The target is a DUF7344 domain-containing protein from Halosimplex.

Target sequence: MTVDDEDELDTAFELLADRRRRAVVEFLRAAPRGALELPALVDAVATECEADPDALASSLHHRHLPKLDDAGVVEFDREEGVVSYDSHPLVERCLDVAQSYRSDQWMHRSSKSD

Starting nanobody, numbered sequentially along the chain: QVQLVETGGGLVQPGGSLKLSCAASGSTSGIFSMGWYRQAPGKQRELVATMIGKYIIHSEDSVKGRFTISRDNAKNTVYLQMNSLKPEDTAVYYCNAKVFRGFINDYWGQGTQVTVSS

All structures here are computed, and every statement about binding is a prediction drawn from them, not a measurement.

The first round makes the change Asn105Gly in the binder's CDR3, where the asparagine has no stable contact with the target. The predicted verdict on binding is steady. Glycine makes no lasting contact either, although binder Thr50 now meets target Pro32. The side chain at 105 probably contributes little, and the starting design remains the current lead.

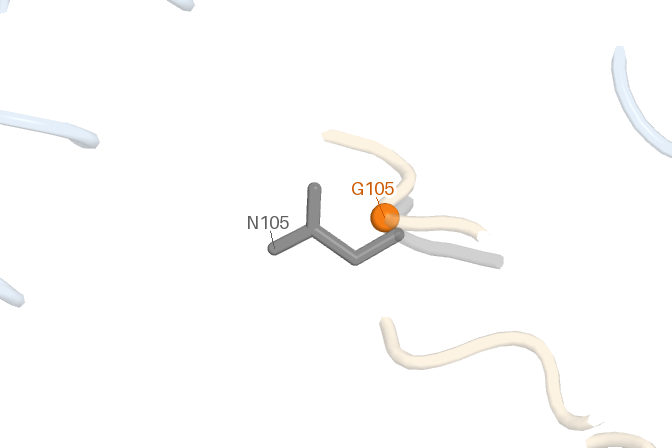
Asn105Gly has no target residue near enough to draw; close-ups show the old side chain in gray, the new one in orange and target residues in blue. These views use one predicted model apiece and draw its polar contacts as dashes; the text counts only contacts that most of the models share.

Also in CDR3, Phe103 rests against Gln99 and Arg102 on a target helix. With Phe103Leu, predicted affinity worsens, and the change is dropped. The model cannot place this variant with confidence, so there are no new contacts to read. Leucine keeps the hydrophobic character, which suggests that this property alone is not enough beside these polar residues.

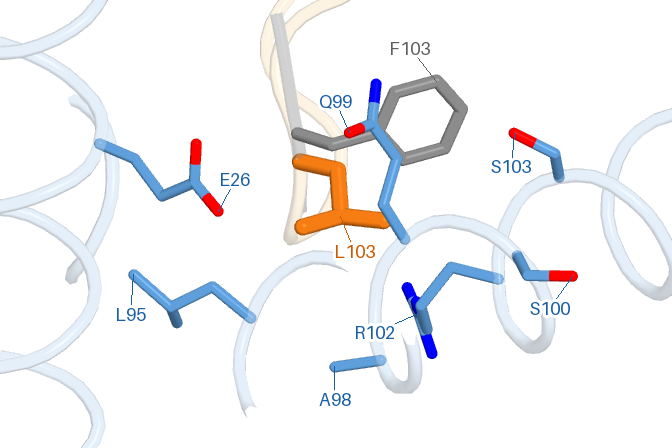
Phe103Leu, with target residues including Glu26, Gln99, Arg102 and Ser103.

Next the binder is changed by Tyr55Ile in CDR2, where the tyrosine lies over Pro39, Ala40 and Asp43 of a target helix. What follows is an expected impairment of binding, so tyrosine stays. No reliable arrangement of the complex emerges. A flat ring can cover proline and alanine well, and a shorter, branched side chain may be unable to span the same surface.

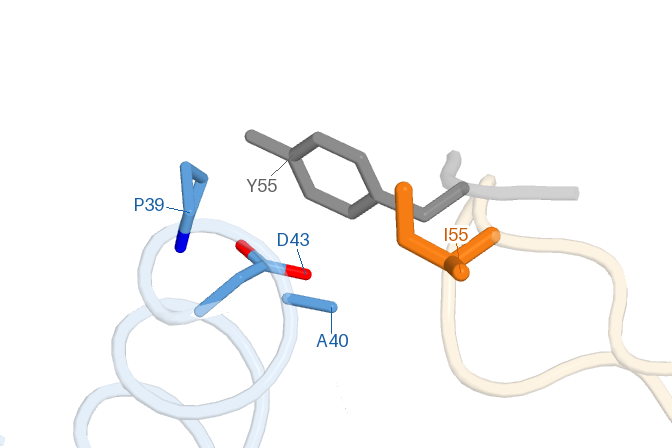
Tyr55Ile, with target Pro39, Ala40 and Asp43.

Ser29Pro alters a CDR1 residue with no persistent target contact. The model estimates that it leaves binding about where it was. Proline makes no steady contact either, and binder Tyr55 loses touch with target Asp43. The loop appears to tolerate a more constrained backbone here without profiting from it, and the current lead keeps its serine.

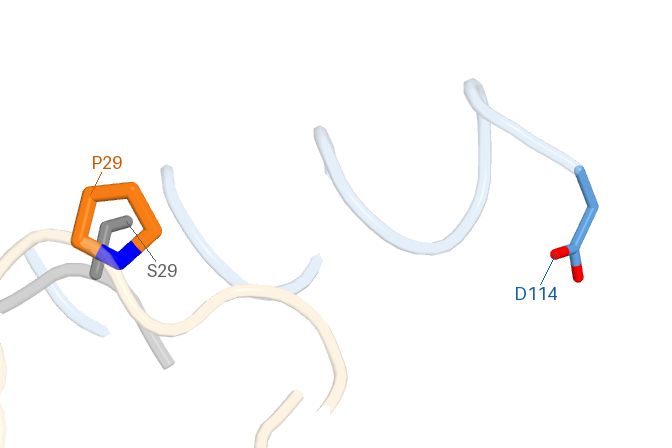
Ser29Pro, with target Asp114.

Phe103Asn returns to the CDR3 ring that leans on target Gln99 and Arg102. The prediction shows no real change from the current lead, which stands. Asparagine sits against Gln99 and hydrogen-bonds to its backbone, as well as to target Arg102 and Ser103, while binder Tyr55 loses its contact with Asp43. Polar interactions plausibly make up for the missing ring, an option leucine's side chain lacks. Notice that new hydrogen bonds need not bring a net gain.

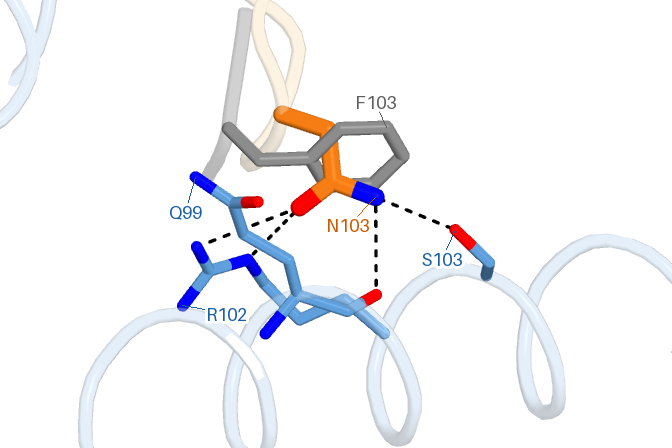
Phe103Asn, with target Gln99, Arg102 and Ser103.

Ser27Asp puts a negative charge in CDR1, replacing a serine that does not consistently touch the target. The computed verdict is that binding holds level. The aspartate finds no steady partner, so the charge probably stays in solvent, where it matters little. It is not carried forward.

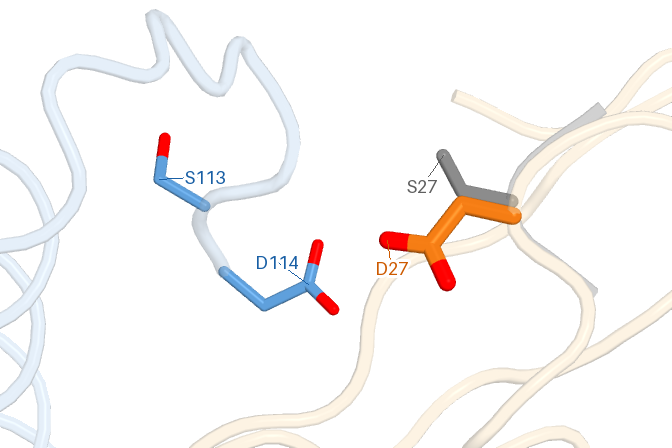
Ser27Asp, with target Ser113 and Asp114.

Tyr55Asn puts a small amide in place of the CDR2 ring that covers target Pro39, Ala40 and Asp43. Modelled affinity for the target falls, and the current lead is unchanged. As with isoleucine, the binder's position becomes uncertain. Since a hydrophobic and a polar replacement both lose ground, the likely requirement is tyrosine's size and flat shape, perhaps together with its hydroxyl.

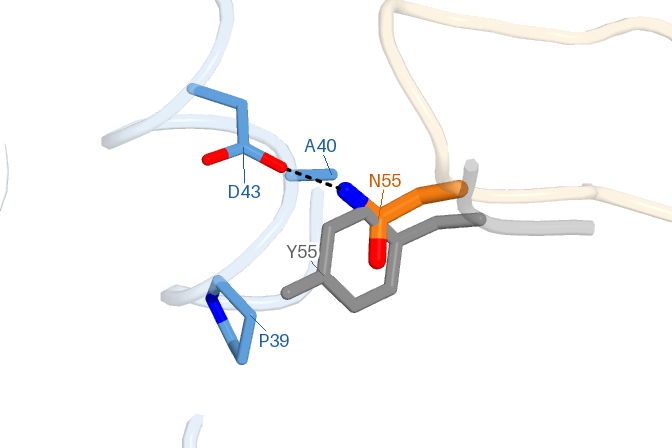
Tyr55Asn, with target Pro39, Ala40 and Asp43.

Ile104Val shortens a CDR3 side chain that sits against Glu26, Phe27 and Ala30 on a target helix. The predicted consequence is enhanced binding, and this variant becomes the current lead. Valine retains Glu26 and Ala30 but gives up Phe27, and binder Thr50 gains a contact with target Pro32. Removing one carbon while keeping the branched, nonpolar shape may let the loop settle more comfortably, though the contacts alone do not establish that.

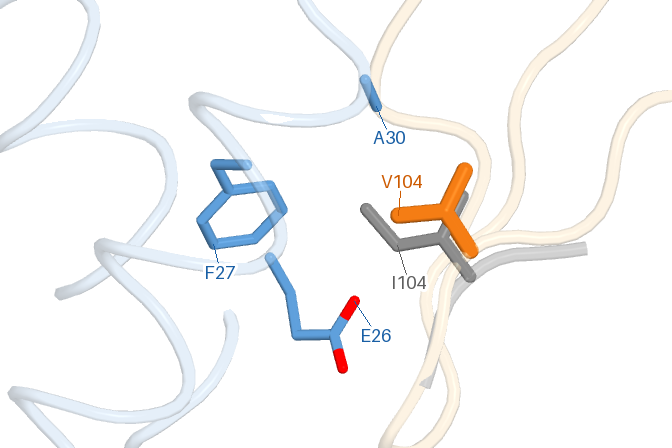
Ile104Val, with target Glu26, Phe27 and Ala30.

Phe100Tyr adds a hydroxyl to the CDR3 ring nestled among target Ala23, Glu26, Phe27 and Glu48. The model estimates a large boost in binding, and the current lead now carries Tyr100 along with Val104. Tyrosine touches the same residues that phenylalanine did, so the contacts do not explain the size of the gain. One reasonable inference is that the ring preserves the nonpolar packing while the hydroxyl suits a site edged by glutamates, although no specific hydrogen bond is identified.

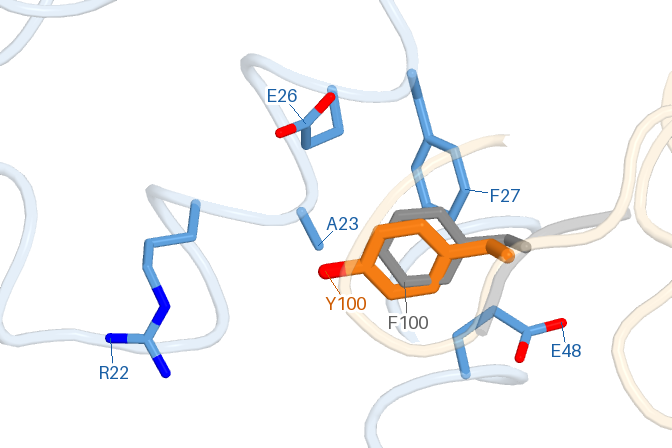
Phe100Tyr, with target Arg22, Ala23, Glu26, Phe27 and Glu48.

In CDR2 of the current lead, Ile57 touches target Pro32, in a loop, and Leu36, in a strand. Ile57Leu gives a large predicted regression and is discarded. Leucine keeps Pro32 but loses Leu36, and the neighboring binder residue His58 loses its own contact with Pro32. The two side chains have identical atoms and differ in where they branch, so this patch seems to select for shape as well as hydrophobicity.

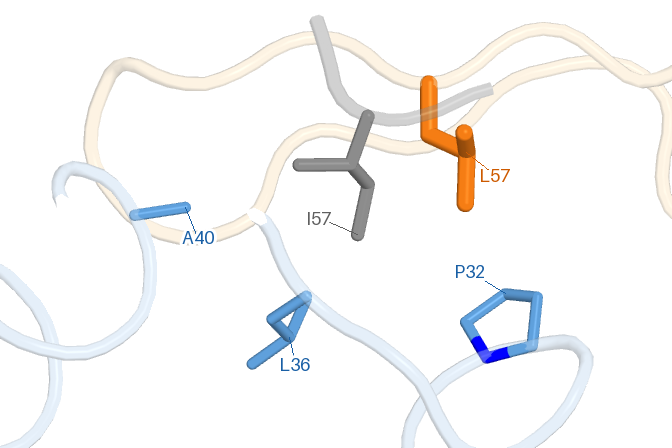
Ile57Leu, with target Pro32, Leu36 and Ala40.

Gly102Leu adds a side chain at a CDR3 position whose backbone hydrogen-bonds to target Arg102. The verdict from the prediction is weaker binding, so glycine is retained. The hydrogen bond disappears, and leucine only grazes target Glu26, while binder Phe103 picks up target Ala98. Glycine can adopt backbone angles that are costly for other residues, and the loop may need that freedom to approach the target closely.

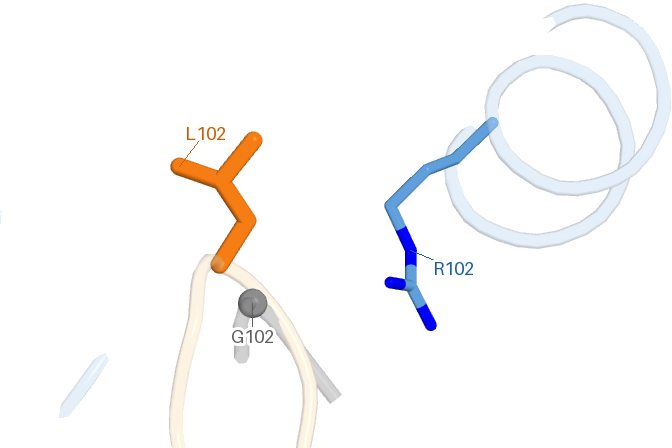
Binder Gly102Leu, with target Arg102.

Tyr100Ser removes the CDR3 ring that contacts target Ala23, Glu26, Phe27 and Glu48, leaving a hydroxyl on a short side chain. Predicted affinity drops steeply, and the current lead keeps Tyr100. The model no longer settles on a dependable binding position. Taken with the phenylalanine result, this suggests that the ring supplies the essential packing, and that a hydroxyl helps only when the ring is there to carry it.

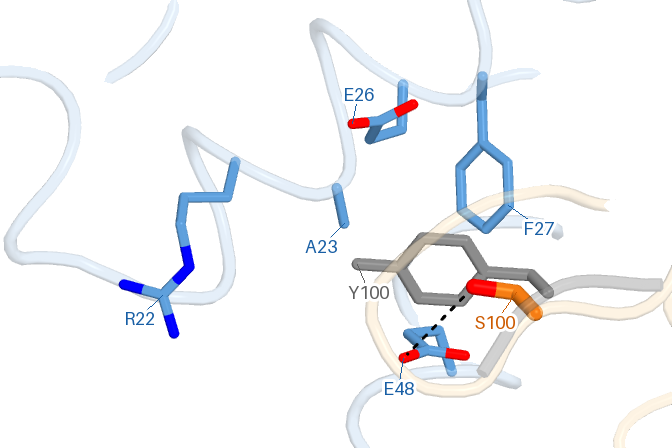
Tyr100Ser, with target Arg22, Ala23, Glu26, Phe27 and Glu48.

The binder is now changed by Val104Glu, at the CDR3 residue lying against target Glu26 and Ala30. Binding is expected to be severely impaired, and valine stays. The variant has no trustworthy modelled placement. A carboxylate here would probably face repulsion from Glu26 and pay to shed water beside Ala30, costs that neither valine nor isoleucine incurs.

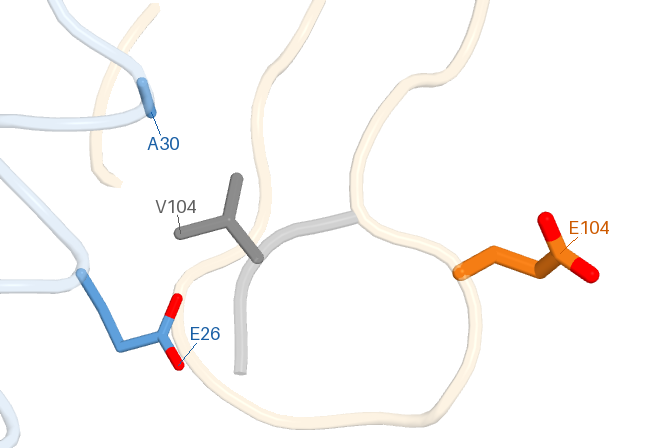
Val104Glu laid onto the earlier design's pose, with target Glu26 and Ala30.

Phe32Gln replaces the CDR1 ring that meets target Phe27. By the model's estimate, binding is greatly diminished, and the change is set aside. Glutamine still reaches Phe27, but binder Val104 loses its contact with target Glu26. A flexible amide is likely a poor substitute for one aromatic ring against another, and the ring may also help support CDR3. A contact can survive a change and still be worth much less.

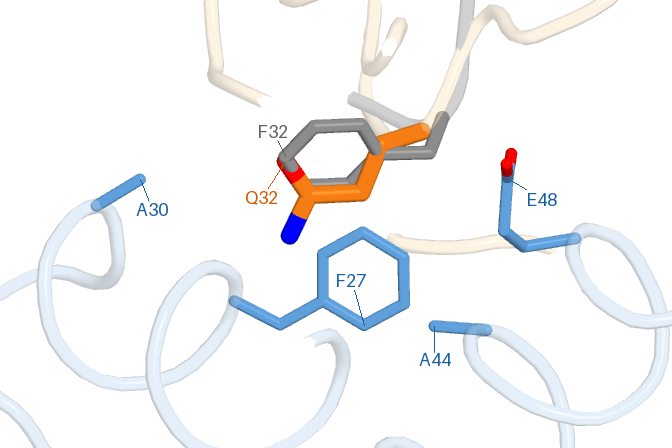
Phe32Gln, with target Phe27, Ala30, Ala44 and Glu48.

Phe103Gly strips the side chain from a CDR3 residue that, in the current lead, rests on target Gln99. The computed result is about even with that lead, so phenylalanine remains. Glycine only brushes target Glu26 and Gln99. With both glycine and asparagine tolerated, the ring appears dispensable. The earlier setback with leucine may therefore reflect an awkward fit of that particular side chain, though the contacts cannot confirm it.

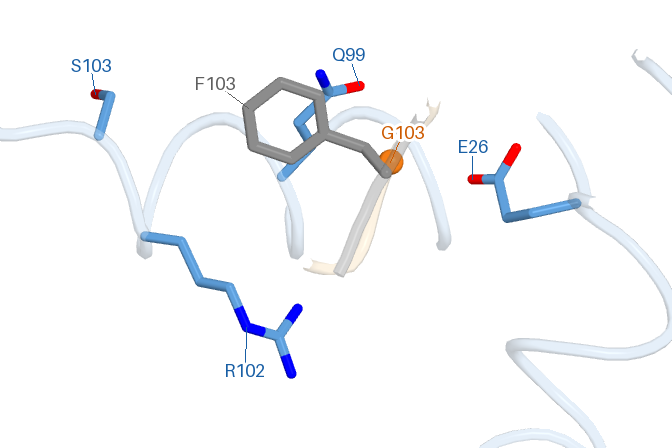
Phe103Gly, with target Glu26, Gln99, Arg102 and Ser103.

Phe32Tyr adds a hydroxyl to the CDR1 ring lying against target Phe27. The predicted verdict is improved binding, and the variant takes over as the current lead. Tyrosine holds on to Phe27, and binder Ile52 gains contacts with target Ala40 and Ala44, while the backbone hydrogen bond from binder Gly102 to target Arg102 is lost. Unlike glutamine, tyrosine adds polarity while preserving the ring, and the benefit may come from a small shift that brings CDR2 against the alanines. The lost hydrogen bond is evidently not indispensable, so it may not be the whole reason Gly102Leu fared poorly.

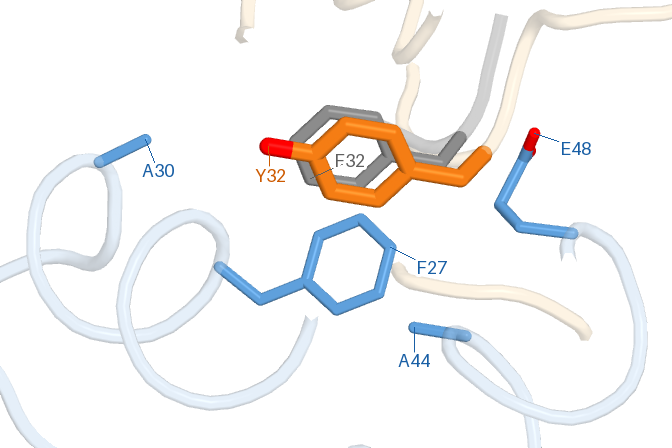
Phe32Tyr, with target Phe27, Ala30, Ala44 and Glu48.

The best design overall combines Ile104Val, Phe100Tyr and Phe32Tyr. It is predicted to bind far better than the starting nanobody, and its interface is modelled with confidence.

Final sequence: QVQLVETGGGLVQPGGSLKLSCAASGSTSGIYSMGWYRQAPGKQRELVATMIGKYIIHSEDSVKGRFTISRDNAKNTVYLQMNSLKPEDTAVYYCNAKVYRGFVNDYWGQGTQVTVSS

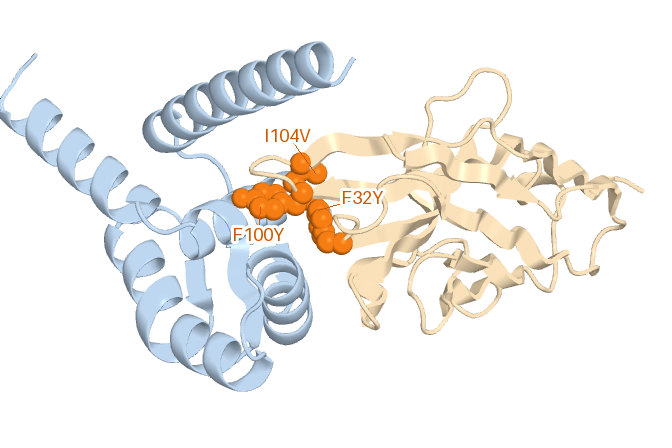
The whole final complex, with the target in pale blue, the binder in pale orange and the side chains that differ from the start as orange spheres.

For this target, the predictions favor aromatic rings around its Phe27. Binder position 100, which also meets target Ala23, Glu26 and Glu48, does best with tyrosine, as does binder position 32. Phenylalanine serves less well at both, and the ringless polar replacements tried are very costly. Close by, binder position 104 favors a compact, nonpolar valine against target Glu26 and Ala30, and a negative charge there should be avoided.

CDR2 carries the other main part of the modelled interface. The predictions favor keeping Tyr55 over target Pro39, Ala40 and Asp43, and keeping Ile57 against target Leu36, where even leucine is a poor substitute. Binder Ile52 touches target Leu36, Ala40 and Ala44, and binder Leu47 and His58 touch target Pro32, although these binder positions remain untested.

At the CDR3 tip, the predictions favor glycine at binder position 102, while 103 accepts phenylalanine, asparagine or glycine near target Gln99; leucine is best avoided at both. The changes tried at binder positions 27, 29 and 105, which lack steady contacts, make little difference. The predicted gains all come from adding a hydroxyl or removing a single carbon at residues that already touch the target.